User: The target is the transport-associated OB type 1 domain-containing protein from Helicobacter.

Target sequence: MNQLKAQIISLQESENILFIKMSAQDYCFSAVGLGGDYVLWEQVDLCFKESDVMLAHPKSAGLISARNKFLSPILHIEHNGVLARVEFDVLETKVCALITYEALRELQVEQHDKFYWFVKSSDLIVQKRA

Starting nanobody, numbered sequentially along its chain: QVQLQESGGGLVQPGGSLRLSCAASGSLSIFKMMGWYRQAPGKQRELVAAIFSRGGPEYADSVKGRFTISRDNAKNTVYLQMNSLKPEDTAVYYCTALDRADNRFYWGQGTQVTVSS

The two are predicted to dock like this:
Amino acid sequence: MNQLKAQIISLQESENILFIKMSAQDYCFSAVGLGGDYVLWEQVDLCFKESDVMLAHPKSAGLISARNKFLSPILHIEHNGVLARVEFDVLETKVCALITYEALRELQVEQHDKFYWFVKSSDLIVQKRA
Amino acid sequence: QVQLQESGGGLVQPGGSLRLSCAASGSLSIFKMMGWYRQAPGKQRELVAAIFSRGGPEYADSVKGRFTISRDNAKNTVYLQMNSLKPEDTAVYYCTALDRADNRFYWGQGTQVTVSS
Repeated sequence: MNQLKAQIISLQESENILFIKMSAQDYCFSAVGLGGDYVLWEQVDLCFKESDVMLAHPKSAGLISARNKFLSPILHIEHNGVLARVEFDVLETKVCALITYEALRELQVEQHDKFYWFVKSSDLIVQKRA
Repeated sequence: QVQLQESGGGLVQPGGSLRLSCAASGSLSIFKMMGWYRQAPGKQRELVAAIFSRGGPEYADSVKGRFTISRDNAKNTVYLQMNSLKPEDTAVYYCTALDRADNRFYWGQGTQVTVSS
């Protein structure tokens, strides 16, 4: 589970559907949720599964529907022949992606290279802090 | 490489007005959002106003009705019109832009605004 500290910077609501934009360090994240009593500038936890993180080669950056698309250097790669865990340097924290080993090899993912990683707005979980 | 340059800061009396400008080194079309943050001494940087590529402008509650953000795409410039200024508006004002390609915020160097009698 990836977890980032974030601050709400935009709230748009239509028919009980909420579109939330958040700042985490120097990056902007967007999430979609149902209802809630969020307020502008509120500090929240931004959570998402490692398996919901996708990668794209830097030269394959096209138009995609995922709103959370970032370019980060790779710190570390672990694999066991079936699955691969790719760890990205996201300033003060790390974001991990869990993909198949076959995908790792086809994309030619290497440590210290920069790759796009992305996650859909519907795959983000915004948790209020106690 | 994105470059942002602020201008228009200065000293003004309470109730006065200032207009801040932020010139971008290239087309504003590469940004999802442009806006203004401010930071007073010993305080955290806070969002003042933002204008998104899709949607209307958004403002912090403390400045609603007094500040107006606008943009001029032909001049690659974003403006902050600040009216009815108060001493609590004293801060360094930073222009920011959110890059469409990498979702990263870029910052100008800041311009000082001082509201004092």

All structures and binding changes discussed here are a computational model's predictions, not experimental observations.

What happens if the binder changes from S to E at position 53 and R to D at position 54?

Reply: This design is expected to be a stronger binder than the start and becomes the running best. Neither original CDR2 residue holds a steady contact. D54 now forms a salt bridge with the target's K21, plausibly helped by swapping a positive charge for a negative one. E53 finds no partner, while the binder's F52 gains packing against target I9.

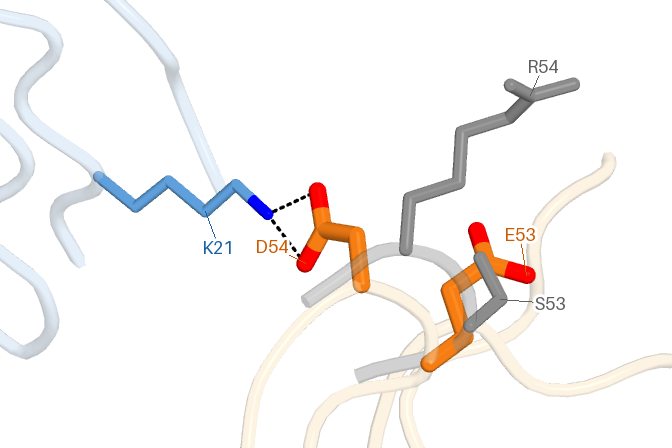
The binder's R to D at position 54 and S to E at position 53 near target K21, with old side chains gray, new ones orange and target residues blue. Dashes in these pictures mark polar contacts in a single prediction; only those that persist from model to model count as bonds in the text.

User: What about F to Y at position 52 with L to W at position 98?

Reply: A much weaker binder is expected, so the running best stands. Beforehand, F52 rests against the target's I9, S10 and K21, and L98 in CDR3 against its C28. The new design has no reliable placement. Tryptophan may crowd C28, or tyrosine's hydroxyl may fit poorly.

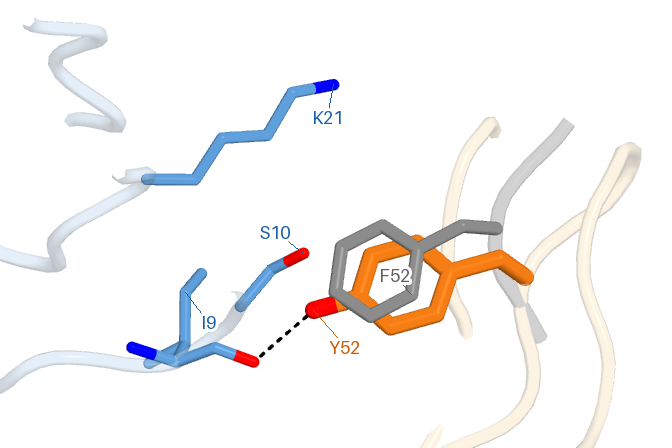
F to Y at position 52, beside target I9, S10 and K21.

User: And Y to L at position 59 with R to G at position 104?

Reply: That is expected to be a weaker binder and is dropped. Position 59 only grazes the target's W41 either way. In CDR3, R104 lies against the target's Y27, whereas glycine just brushes D26 and Y27. Losing that long side chain is the likelier cost.

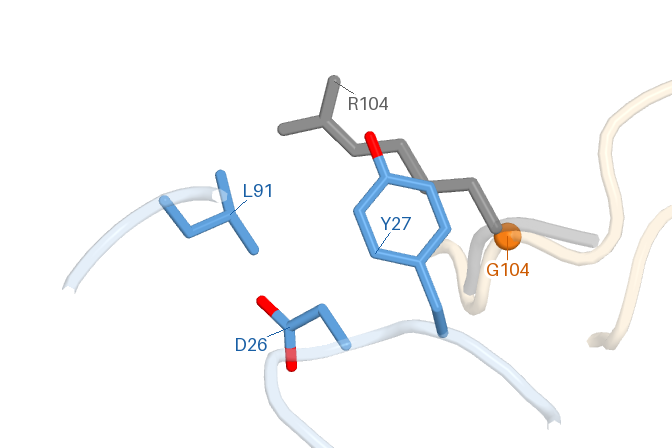
R to G at position 104, with target D26, Y27 and L91.

User: How does F to L at position 52 fare with R to Q at position 104?

Reply: We should expect a far weaker binder, and neither substitution is kept. Both original residues pack against the target, F52 around I9 and K21, and R104 on Y27. Shrinking both may remove too much support, though the new complex is too uncertain to show how.

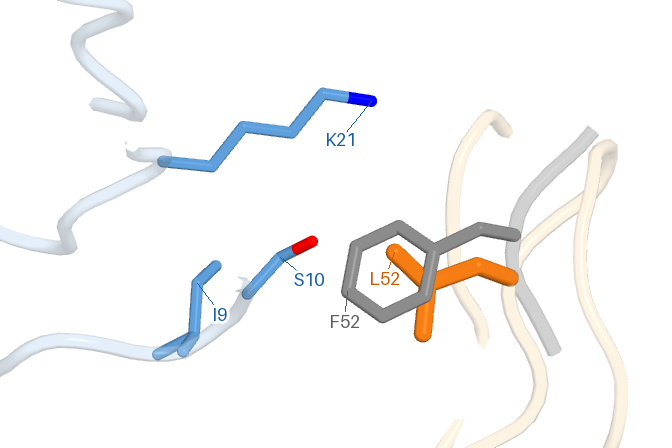
F to L at position 52, facing target I9, S10 and K21.

User: Suppose F to L at position 52 comes with D to G at position 54.

Reply: The expectation is a weaker binder, leaving the running best unchanged. Leucine barely reaches the target's I9, S10 and K21, which the phenylalanine ring covers, and glycine gives up the salt bridge to K21. Either loss could matter.

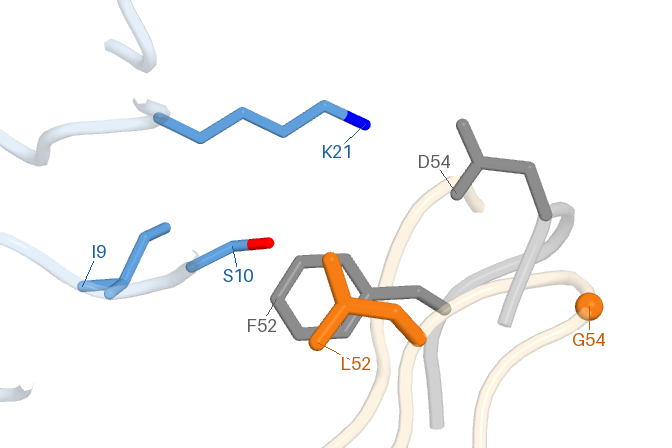
F to L at position 52 and D to G at position 54, near target I9, S10 and K21.

User: What of L to H at position 98 and F to A at position 105?

Reply: This pair is expected to make a much weaker binder and is discarded. F105 in CDR3 spans the target's S23, D26, Y27 and C28, and shares a backbone hydrogen bond with D26. No dependable complex emerges afterwards. Alanine presumably leaves that surface uncovered, while histidine brings polarity to the greasy contact with C28.

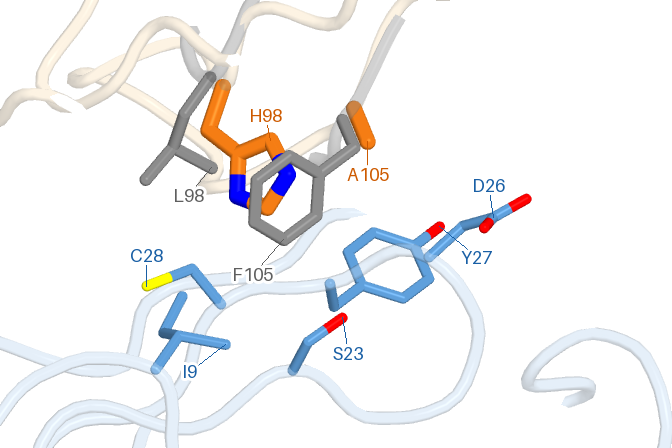
F to A at position 105 and L to H at position 98, with target I9, S23 and D26 to C28.

User: Next is A to I at position 101 with N to G at position 103.

Reply: It is expected to be a far weaker binder, so both originals stay. A101 hardly meets the target's K69. N103, however, pairs backbones with target C28, hydrogen bonds to the backbone of R67 and K69, and packs against F70. The new binding geometry is unresolved, but glycine's missing side chain and added flexibility could undo that network.

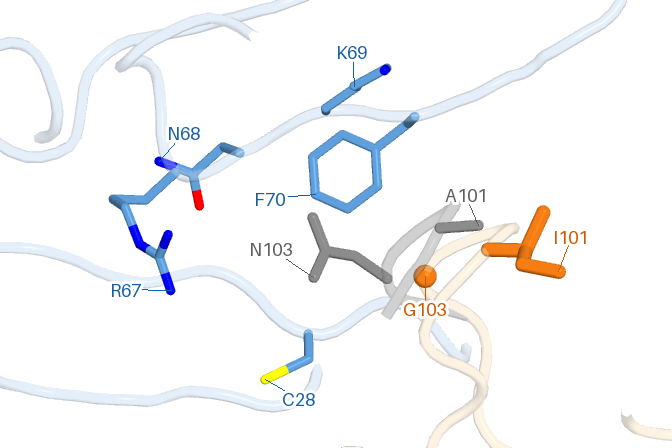
N to G at position 103 and A to I at position 101, with target C28 and R67 to F70.

User: What if A to I at position 101 joins F to W at position 52 and E to T at position 58?

Reply: Together they give what is expected to be a stronger binder, the new running best. W52 covers the same target residues, I9, S10 and K21, with a larger ring. Position 58 shifts its glancing contact from target L40 to W41, and I101 still only skims K69. The binder's F105 gains packing on I9, although D54 loses its salt bridge. No substitution can claim sole credit, but tolerance of I101 here points to G103 as the previous design's problem.

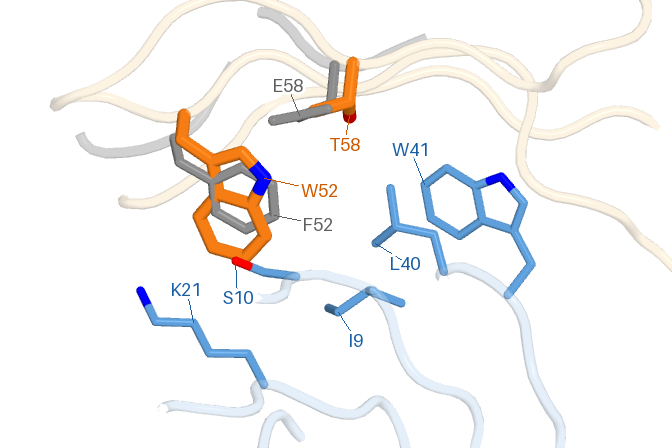
F to W at position 52 and E to T at position 58, with target I9, S10, K21, L40 and W41.

User: How about I to S at position 30 and D to R at position 99?

Reply: A stronger binder is expected, and both substitutions carry forward. Neither position, in CDR1 and CDR3 respectively, touches the target consistently before or after, so the contacts do not explain the gain.

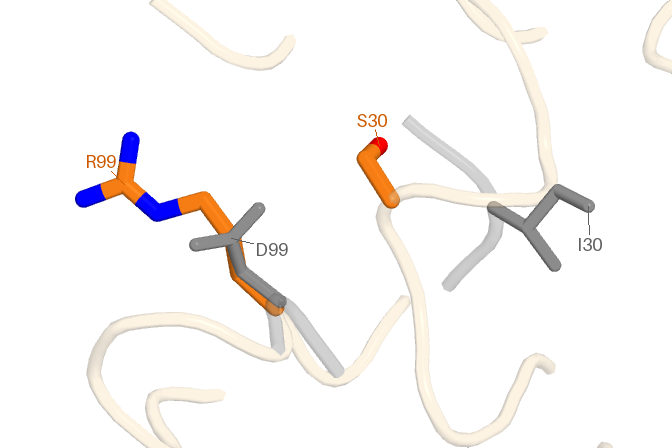
I to S at position 30 and D to R at position 99, with the old binder overlaid on the new pose and no target residue close enough to draw.

User: And I to R at position 101 with R to P at position 104?

Reply: This design is expected to be a much weaker binder and is set aside. Position 101 trades faint contacts with target K69 and Y116 for one with L63. P104 retains the arginine's packing on target Y27 but not on D26, and the binder's framework W107 loses a hydrogen bond to D26. Proline may distort CDR3, and a new backbone hydrogen bond from binder Y59 to target W41 does not compensate.

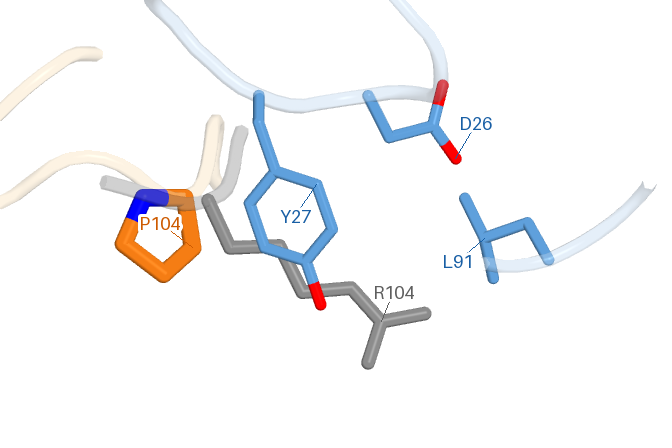
R to P at position 104, with target D26, Y27 and L91.

User: What do T to V at position 58 and L to F at position 98 do?

Reply: They are expected to yield a far weaker binder, so the running best holds. T58 has no stable contact at this stage, while L98 sits against the target's C28. The altered binder cannot be placed with confidence. That is now true of tryptophan, histidine and phenylalanine at 98, suggesting little room for rings, though each comes with another substitution.

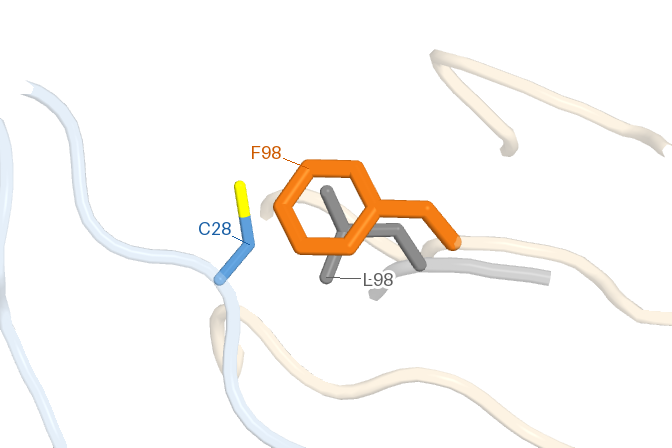
L to F at position 98, beside target C28.

User: What about Y to I at position 59 and N to D at position 103?

Reply: Expect a weaker binder, with neither substitution retained. D103 keeps the backbone pairing with target C28 but loses the hydrogen bonds to R67 and K69 and the packing on F70. Aspartate lacks asparagine's amide donor, which probably serves those backbone carbonyls. Position 59 also loses its light touch on target W41, and binder R104 its packing on D26.

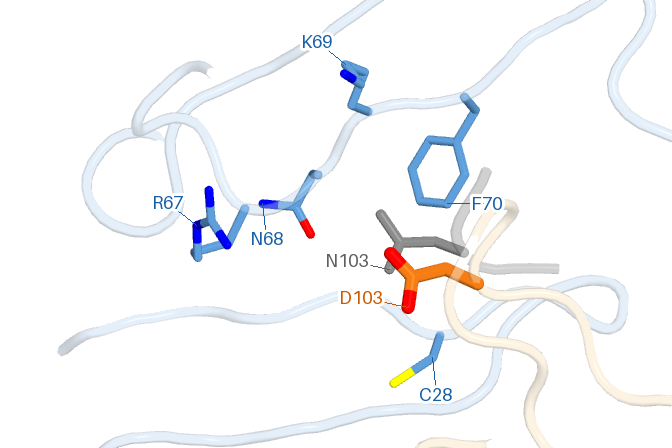
N to D at position 103, with target C28 and R67 to F70.

User: And W to I at position 52 with Y to H at position 59?

Reply: The result is expected to be a much weaker binder and is not kept. Isoleucine loses tryptophan's contact with target I9 and scarcely reaches S10 and K21, while H59 drifts off W41. As with leucine, a smaller aliphatic side chain at 52 seems unable to replace a broad ring.

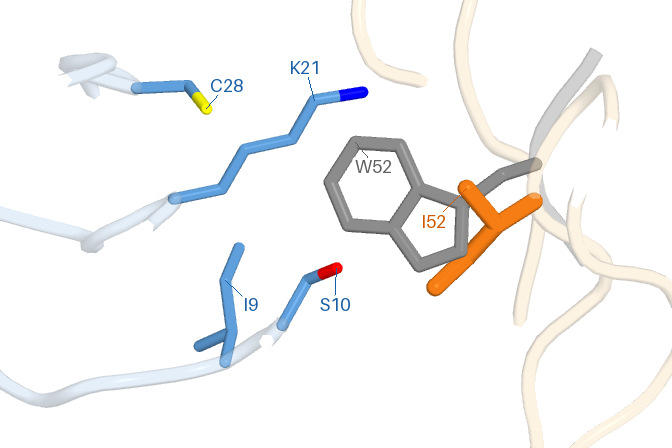
W to I at position 52, with target I9, S10, K21 and C28.

User: What follows from K to Q at position 32 and D to N at position 54?

Reply: This is expected to be an equally strong binder, more or less, so the running best stays. K32 in CDR1 lies near the target's similarly charged R67, and glutamine removes that pairing while hydrogen bonding to target K21. Meanwhile N54 forfeits the K21 salt bridge, which is present again in the running best. The effects may cancel.

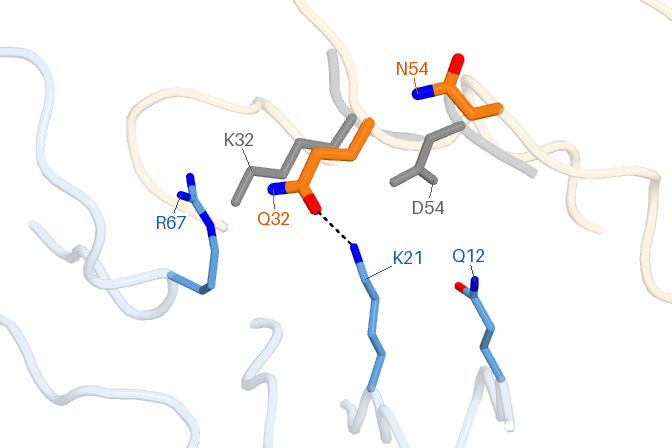
K to Q at position 32 and D to N at position 54, with target Q12, K21 and R67.

User: How about D to Q at position 54 with N to R at position 103?

Reply: A weaker binder is expected, and both are dropped. Q54 loses the salt bridge to target K21. R103 keeps much of asparagine's network and adds contacts with target C28, S30 and R67, but misses the K69 hydrogen bond. Binder K32 also approaches the positive K21, and R104 exchanges packing on target D26 for L91. The extra contacts apparently do not offset a less favorable charge balance.

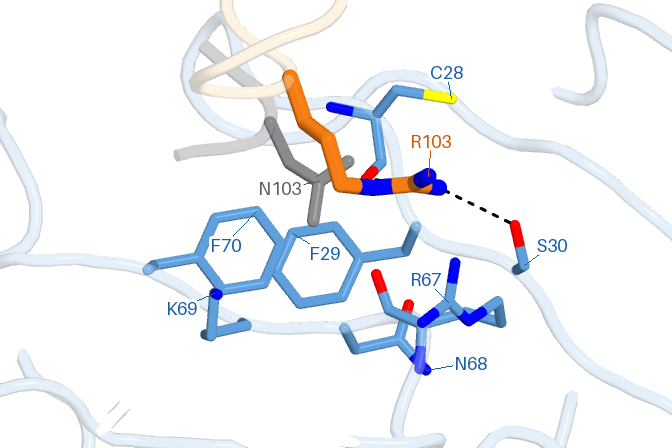
N to R at position 103, with target C28 to S30 and R67 to F70.

User: What about G to A at position 55 and L to V at position 98?

Reply: This design is expected to be a stronger binder and takes over as the running best. A55 in CDR2 gains a slight contact with target Q12, and V98 preserves the packing on C28. Binder W52 now reaches C28 too, perhaps because valine leaves it room, although R104 loses its packing on target D26.

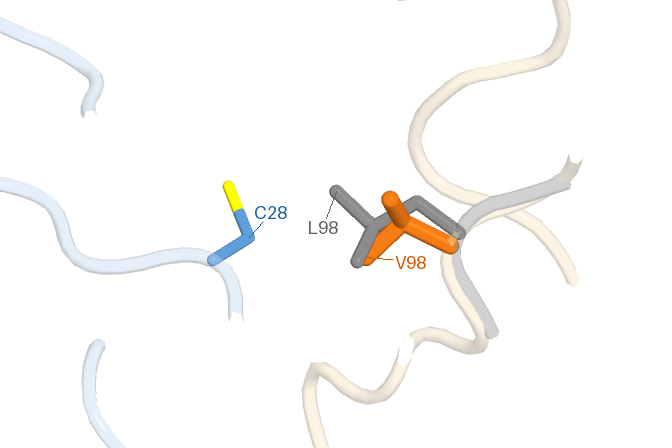
L to V at position 98, beside target C28.

User: And K to I at position 32 with P to E at position 57?

Reply: These are expected to make a stronger binder, and both join the running best. Position 32 goes from grazing target S30 and R67 to grazing C28 and R67, and 57 has no lasting contact either way. Elsewhere, binder E53 gains a salt bridge with R67, and T58 a hydrogen bond to the target's I9 backbone. Removing lysine's charge may help R67 pair with E53.

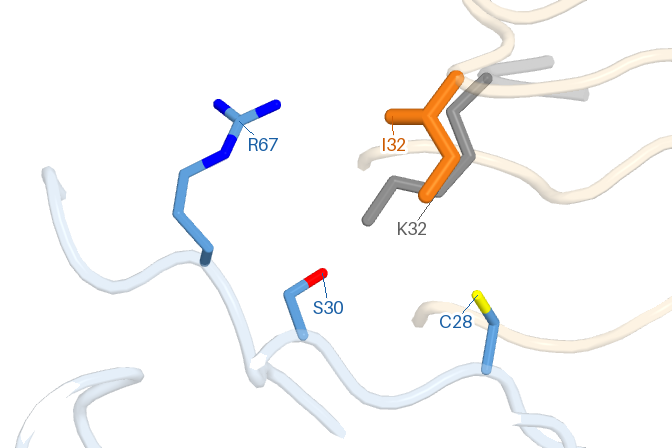
K to I at position 32, with target C28, S30 and R67.

User: What happens with D to N at position 54 and V to S at position 98?

Reply: That is expected to be a weaker binder, so the running best is unchanged. Position 54 now only brushes target Q12 with either residue. Serine largely loses valine's packing on target C28, although binder I32 moves against it. A small polar residue at 98 seems the likelier cause, but the lost charge at 54 could contribute.

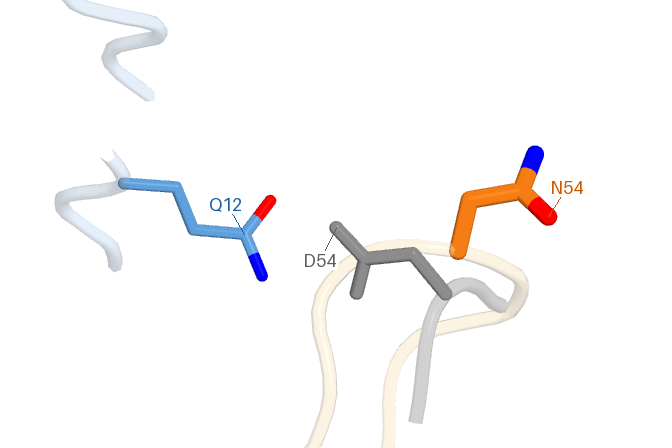
D to N at position 54, near target Q12.

User: Which design is best overall, and what does this target want?

Reply: The best is the design that introduces I32 and E57, expected to be a much stronger binder than the start, with a confidently modelled interface.

Its sequence: QVQLQESGGGLVQPGGSLRLSCAASGSLSSFIMMGWYRQAPGKQRELVAAIWEDAGETYADSVKGRFTISRDNAKNTVYLQMNSLKPEDTAVYYCTAVRRIDNRFYWGQGTQVTVSS

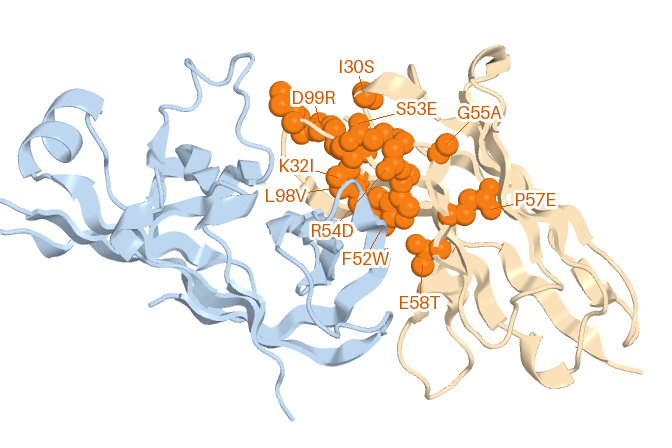
The final complex, with the target pale blue, the binder pale orange and side chains that differ from the start as orange spheres.

The predictions favor a CDR3 that pairs backbones with the target's D26 and C28. It works best with asparagine at 103 bonding to the R67 and K69 backbone, arginine at 104 lying on Y27 and forming a salt bridge with D26, and phenylalanine at 105 covering S23 and D26 to C28. Position 98 suits a compact hydrophobic residue such as valine against C28.

In CDR2, they favor a broad aromatic at 52 over the target's I9, S10, K21 and C28, glutamate at 53 for R67, and threonine at 58 against I9, L40 and W41. An uncharged residue at 32 appears to suit this positive neighborhood. From the binder's framework, L47 adds packing on I9 and W41, and W107 a hydrogen bond to D26.

They disfavor rings or serine at 98, smaller aliphatic residues at 52, and the replacements tried at 103 to 105. Since every design combines substitutions, these preferences for individual positions remain inferences.